The target is a putative toxin-antitoxin system toxin component of the PIN family, from bacteria.

Target sequence: MYICYHLLMKIVIDTSVWISALITKDSKARELLRLVFQGKLYPQISEALFREYEDVMKRKKIQNLTPLNQLEQNELFEAYLFTCEWNEIYYMWRPNLKDENDNFVVELAVASGAEALITYNVKDFKNAELIFKHKIITPEDFIKEML

Starting antibody Fv, with each chain numbered sequentially: VH: EVKLEESGGGLVQPGGSMKLSCAASGFNLFKALYDWVRQSPEKGLEWVAEIGNPDVPGAIHYAESVKGRFTVSRDDSKSSVYLQMNSLRAEDTGIYYCSGVQGLYWGQGTLVTVSA VL: QVVLTQSPGIMSASPGEKVTITCSASSSVRNIYWFQQKPGTSPKLWIYSTSRLASGVPARFRGSGSGTSYSLTISRMEAEDAATYYCQQRSSYPPTFGGGTKLEIK

Predicted structure:
Amino acid sequence: MYICYHLLMKIVIDTSVWISALITKDSKARELLRLVFQGKLYPQISEALFREYEDVMKRKKIQNLTPLNQLEQNELFEAYLFTCEWNEIYYMWRPNLKDENDNFVVELAVASGAEALITYNVKDFKNAELIFKHKIITPEDFIKEML
Amino acid sequence: EVKLEESGGGLVQPGGSMKLSCAASGFNLFKALYDWVRQSPEKGLEWVAEIGNPDVPGAIHYAESVKGRFTVSRDDSKSSVYLQMNSLRAEDTGIYYCSGVQGLYWGQGTLVTVSA
Amino acid sequence: QVVLTQSPGIMSASPGEKVTITCSASSSVRNIYWFQQKPGTSPKLWIYSTSRLASGVPARFRGSGSGTSYSLTISRMEAEDAATYYCQQRSSYPPTFGGGTKLEIK
């Protein structure tokens, strides 16, 4: 829709949503990716999140569940990465959050200026309210409330 | 593999009309944002028009140089994007490319020559 | 309205030489995208989000910059790198391209 990136809402899509988009064809996660490819949303990414996406996509459980063949997965992933704004996170300063695997996603959301962190694991991010003051929200609620 | 193939270019007189087509094939990006970009020796690469989701108001935009003369459209049932060009001028001469996902995918281009 | 000025317009480089191509924006932009084009072919995405290499791009290429000043660097020129390079911005409507830098091999 729009080429002007400064007018787009910045979002972070966590790995749980990415996985859902790979597995379920008519999911709200997949609808979210369509909105990205239509130029309506500006997804944010870091090296840490990119590597987590790669790791999860290689897992046998995910490969057994997705209806996409390997070529389709690679094309979808490459296209998504191209739509993202890449962020360099120089500091990994953290309050000592007990779920270490989720810290880099919150740090990205803060550092990028994202207006929403979109996840199916909202409960896991409760302590993120200390440093991230915007919505932590499911794909379903994001589409309903913020579009 | 995503492929874009333009067609419809050729020689046309000033004031004439021409319709370009772009056939898209491949995975799931058919509803993506598409652009027409033209290239000439004098102006280099120049964005011409874009078309996004046709179900949303404001999905279509034009460069000022072509507004009112060019119309972009899409037919998702045929995986195709079109550029209707009217009131053509010499300065519209160039290679016209169809681009998907803002330049991730490009077609081979089709040459449009506007000359008396 | 954002005018991208590329410098130089044309240059030659010997094999192994370091090459730097610049892209200057008339106002601040968030990111610059680079495209490579060889005669008779369409442009190819080369560098996106200022510094990320597209798939298949050799590691000798580097993109950098911020604000109004961006560059594409080749650490060691190779014959296959001879092409025209275009920068693009998408931070402000309408999207615009630079005028191109034609890079030739000596």

All structures and binding outcomes here come from computational prediction, and none has been measured.

The first replacement is light-chain Pro95Leu, in CDR-L3, where the proline rests against the target's Ile3. This variant should, by prediction, bind far less tightly than the starting design. Leucine finds no lasting contact, and heavy-chain Gln102 loses its hydrogen bond to the target's Tyr5. Proline's rigid ring may hold the loop in a shape that its neighbors depend on.

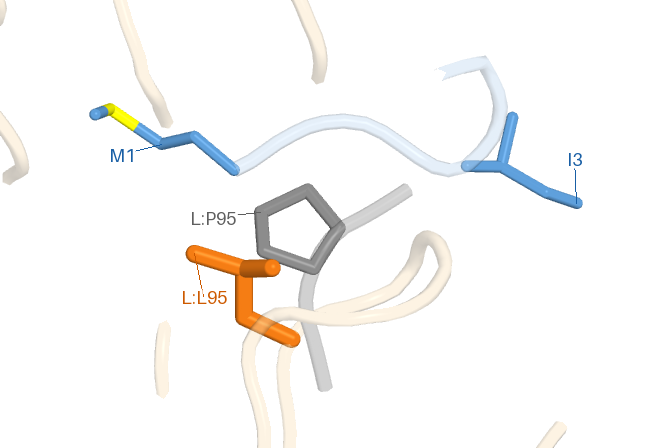
Light-chain Pro95Leu near the target's Met1 and Ile3, with the old side chain gray, the new one orange and the target blue. Throughout, dashed lines are the polar contacts of just the one model drawn; only those that persist from model to model count as bonds in the text.

The next variant pairs heavy-chain Leu104Ile (CDR-H3) with light-chain Ser49Gly (CDR-L2). The leucine lies against the target's Ala79 and Phe82, while the serine grazes Cys84 through Trp86. The result is predicted to be a worse binder than the starting design. Isoleucine keeps the same partners, but the antibody shifts and heavy-chain Val101 leaves the target's Phe82. Either isoleucine's branching or glycine's flexibility could be responsible.

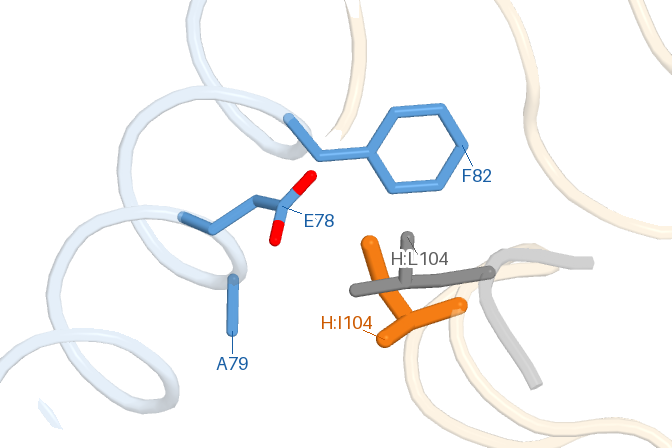
Heavy-chain Leu104Ile with the target's Glu78, Ala79 and Phe82.

Heavy-chain Leu29Phe (CDR-H1) comes with light-chain Asn31Tyr (CDR-L1). The leucine touches the target's Phe37, and the asparagine skirts Tyr42 and Glu85. With both introduced, the modelled complex is weaker. Phenylalanine reaches further, to the target's Glu75, Leu76 and Ala79, and tyrosine settles against Glu85. However, heavy-chain Glu1 loses its hydrogen bond to the target's Glu75, and heavy-chain Val101 leaves Phe82. The added bulk may disturb more than it contributes.

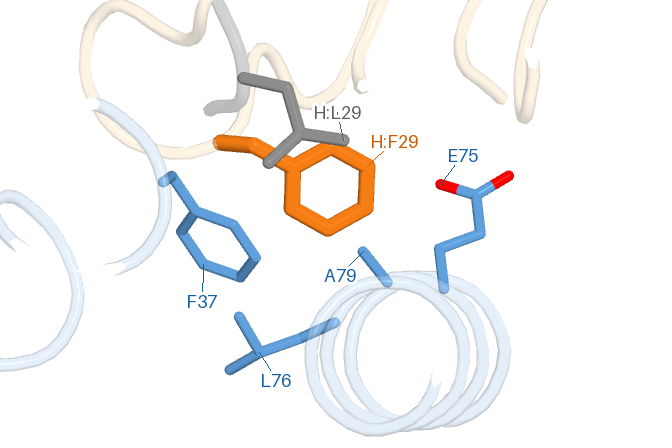
Heavy-chain Leu29Phe with the target's Phe37, Glu75, Leu76 and Ala79.

Light-chain Tyr48Val (framework) is combined with light-chain Ser55His (CDR-L2). The tyrosine spans the target's Phe82 and Trp86, and the serine just reaches Glu78. Predictions say this variant probably binds less strongly. Valine retains only Phe82, histidine adds little, and the antibody changes position. Valine may be too short to span that aromatic surface, though its effect is not isolated.

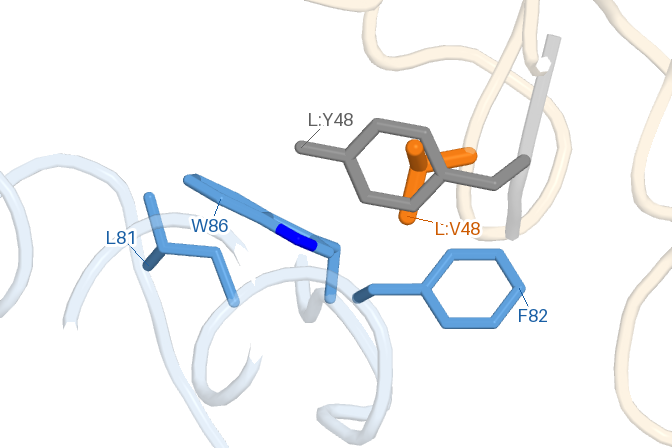
Light-chain Tyr48Val with the target's Leu81, Phe82 and Trp86.

Heavy-chain Lys31Asp (CDR-H1) and light-chain Arg90Asn (CDR-L3) each remove a positive charge. The lysine brushes the target's Gln38, while the arginine lies on Ile3 and Tyr5. The pair is predicted to leave the antibody better able to bind, and this variant becomes the working design. Aspartate remains peripheral, asparagine has no stable partner, and light-chain Ser91 now hydrogen bonds backbone to backbone with the target's His6. Less positive charge may suit a site containing Lys10, Arg34 and Lys40, but the contacts give no clear explanation.

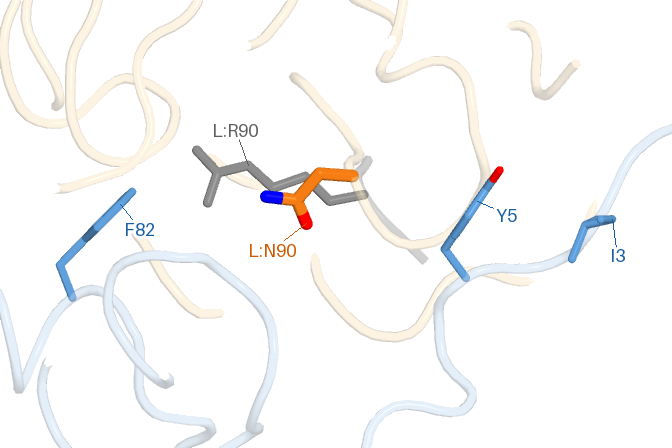
Light-chain Arg90Asn with the target's Ile3, Tyr5 and Phe82.

Light-chain Ser92Met alters a CDR-L3 residue that skims the target's Cys4, Tyr5 and His6. The predicted takeaway is that binding holds about steady, so the serine stays. Methionine only grazes Tyr5, suggesting that it finds no pocket to fill.

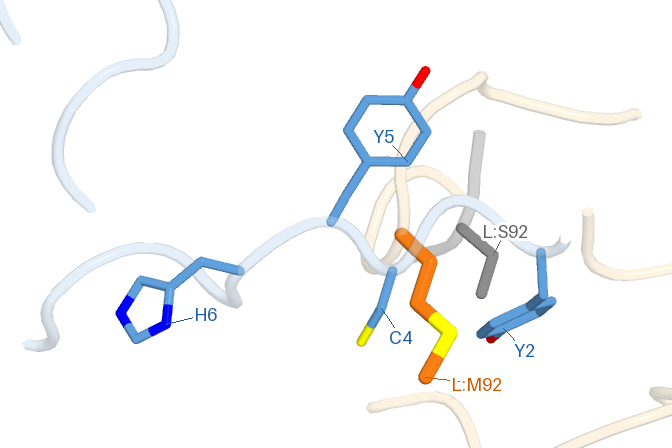
Light-chain Ser92Met with the target's Tyr2, Cys4, Tyr5 and His6.

Heavy-chain Tyr105Leu (CDR-H3) accompanies light-chain Tyr93Leu (CDR-L3). The heavy-chain tyrosine touches and hydrogen bonds to the target's Glu75, while the light-chain one lies at the edge of Ile3 and Tyr5. This variant is expected to bind less tightly than the working design. Neither leucine engages firmly, and the backbone pairing with the target's His6 disappears. Leucine has no hydroxyl to offer Glu75, which may explain part of the loss.

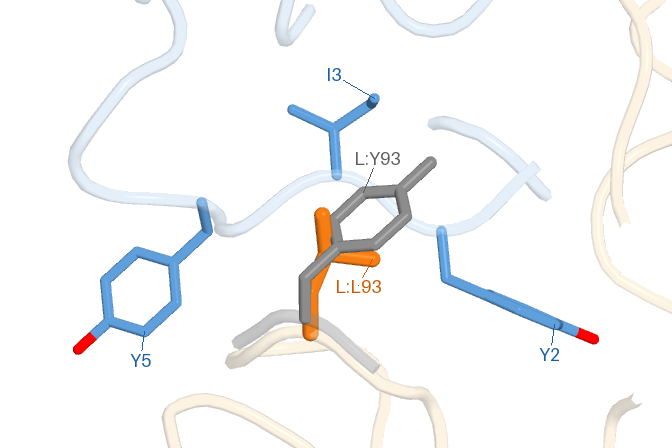
Light-chain Tyr93Leu with the target's Tyr2, Ile3 and Tyr5.

Light-chain Ser91Asn changes the CDR-L3 residue whose backbone pairs with the target's His6. It is predicted to be about as good a binder as the working design and is not adopted. Asparagine only brushes His6, but light-chain Asn31 gains a hydrogen bond to the target's Glu85, perhaps compensating.

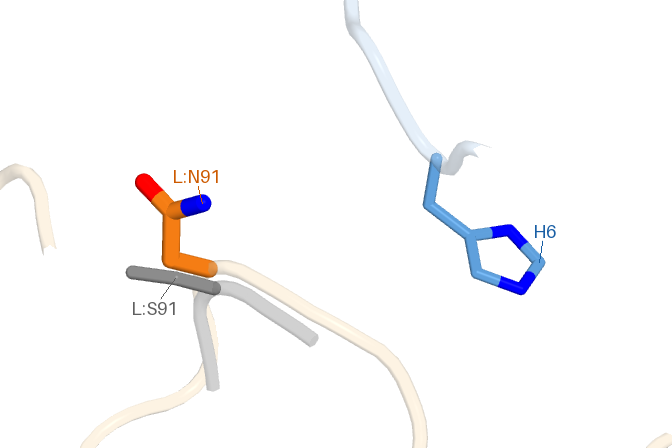
Light-chain Ser91Asn beside the target's His6.

Light-chain Ser49Ile and Ser55Ala both lie in CDR-L2. In the working design, Ser49 hydrogen bonds to the backbone of the target's Trp86, and Ser55 to Glu78. With these replacements, the computed complex is far weaker. No reliable binding arrangement emerges, so new contacts cannot be assigned. Neither new side chain can hydrogen bond, and isoleucine may also crowd the target's strand.

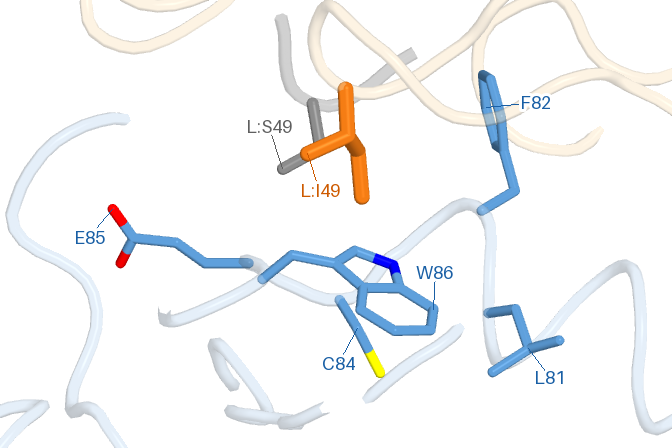
Light-chain Ser49Ile with the target's Leu81, Phe82, Cys84, Glu85 and Trp86.

Heavy-chain Val101Gln (CDR-H3) is paired with light-chain Arg52Tyr (CDR-L2). The valine touches the target's Phe82, while the arginine lies on Trp86 and forms a salt bridge with Glu47. As modelled, this variant probably binds much less strongly. Tyrosine keeps Trp86 but loses the salt bridge. Glutamine hydrogen bonds to the backbone of the target's Phe37, and heavy-chain Leu33 loses its own bond there. Both the missing charge and a polar group among nonpolar residues could be costly.

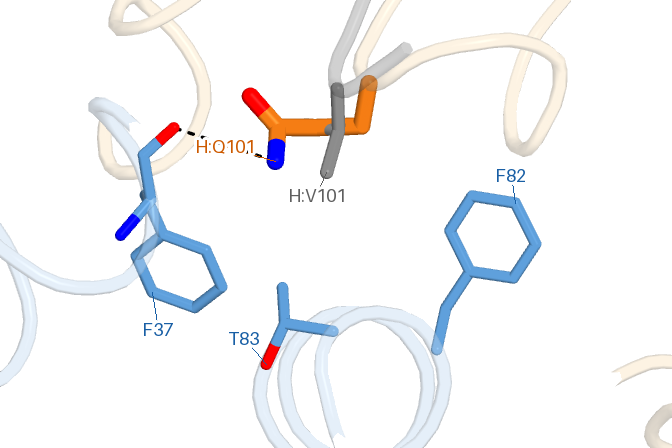
Heavy-chain Val101Gln with the target's Phe37, Phe82 and Thr83.

Heavy-chain Val101Leu changes that same valine beside the target's Phe82, this time alone. It is expected to leave the antibody better able to bind, and it joins the working design. Leucine reaches the target's Phe37, while heavy-chain Leu29 and Phe30 move against Glu75. A longer nonpolar side chain likely fills the space between the target's helices more fully.

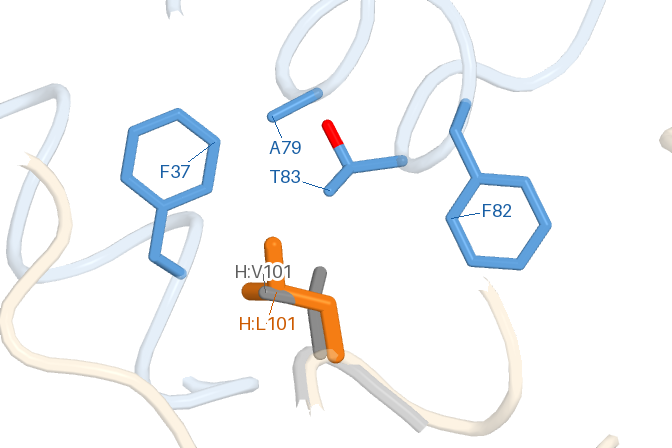
Heavy-chain Val101Leu with the target's Phe37, Ala79, Phe82 and Thr83.

Light-chain Arg52Gly removes the side chain that meets the target's Glu47 and Trp86. With it comes light-chain Ser91Arg, at a serine now only grazing the target's Cys4 and His6. Here the prediction is that binding deteriorates sharply. Glycine makes no lasting contact, while the new arginine reaches the target's Tyr42 and hydrogen bonds to the backbone of Thr83. Losing the salt bridge is a plausible cause, although the added arginine may contribute.

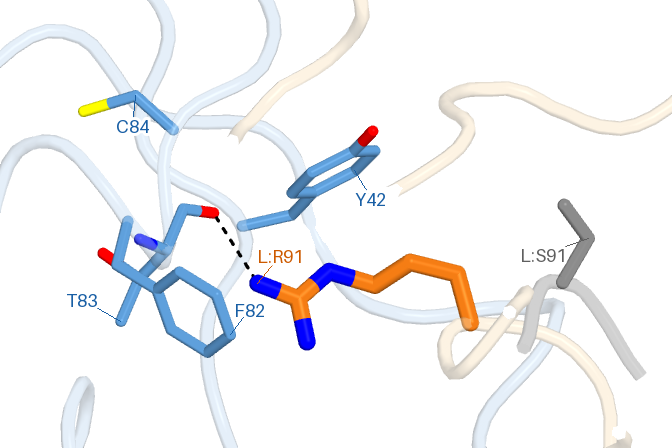
Light-chain Ser91Arg with the target's Tyr42, Phe82, Thr83 and Cys84.

Heavy-chain Asn28Leu and Ala32Ile both lie in CDR-H1. The asparagine has no regular partner, and the alanine's backbone hydrogen bonds to the target's Gln38. This variant should bind more tightly in the predictions, and it becomes the working design. Leucine lies against the target's Glu75 and Leu76, and isoleucine against Phe37, as heavy-chain Leu29 withdraws from Glu72 and Glu75. Together they probably bury more of the helices' nonpolar surface.

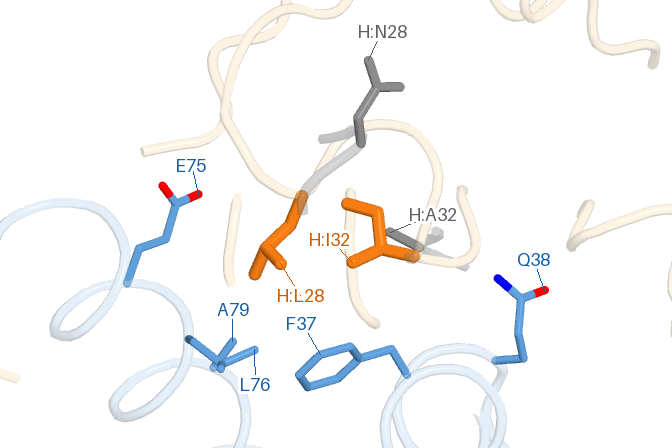
Heavy-chain Asn28Leu and Ala32Ile with the target's Phe37, Gln38, Glu75, Leu76 and Ala79.

Heavy-chain Leu101Thr is combined with light-chain Tyr33Lys (CDR-L1). The leucine now nestles among the target's Phe37, Ala79, Phe82 and Thr83, and the tyrosine touches Phe82. This is computed to be a worse binder than the working design. Both new residues touch only Phe82, and heavy-chain Leu33 loses its backbone bond to the target's Phe37. Threonine seems too short and polar for the pocket, and lysine may bring an unpaired charge into it.

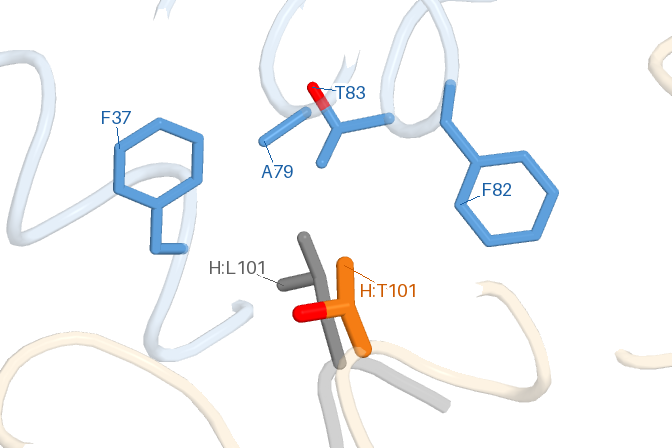
Heavy-chain Leu101Thr with the target's Phe37, Ala79, Phe82 and Thr83.

The best design overall carries heavy-chain Asn28Leu, Lys31Asp, Ala32Ile and Val101Leu, plus light-chain Arg90Asn. It is predicted to bind far better than the starting design, with a confidently modelled interface.

Its sequence is: VH: EVKLEESGGGLVQPGGSMKLSCAASGFLLFDILYDWVRQSPEKGLEWVAEIGNPDVPGAIHYAESVKGRFTVSRDDSKSSVYLQMNSLRAEDTGIYYCSGLQGLYWGQGTLVTVSA VL: QVVLTQSPGIMSASPGEKVTITCSASSSVRNIYWFQQKPGTSPKLWIYSTSRLASGVPARFRGSGSGTSYSLTISRMEAEDAATYYCQQNSSYPPTFGGGTKLEIK

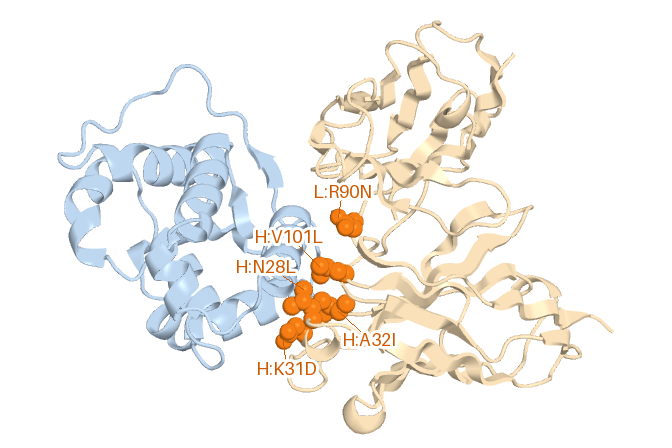
The whole final complex, with the target pale blue, the antibody pale orange and the side chains that differ from the start as orange spheres.

The predictions favor nonpolar coverage of the target's Phe37, Leu76, Ala79 and Phe82. Leucine at heavy-chain 101 has the most direct support, followed by the pair of leucine at 28 and isoleucine at 32. Heavy-chain Leu104 and light-chain Tyr33, Leu45 and Tyr48 complete the enclosure of Phe82.

Around this core, the predictions favor keeping light-chain Arg52 opposite the target's Glu47 and Trp86, a small hydrogen-bonding residue at light-chain 49, and proline at light-chain 95. They also favor preserving the backbone bond from heavy-chain Leu33 to the target's Phe37, and giving up the positive charges at heavy-chain 31 and light-chain 90 together.

The changes to avoid are losing that proline and, on the evidence of paired replacements, making heavy-chain 101 polar, removing the salt bridge, or exchanging the interface tyrosines and CDR-L2 serines for nonpolar side chains. Extra bulk alone, as at light-chain 92, brings no predicted gain.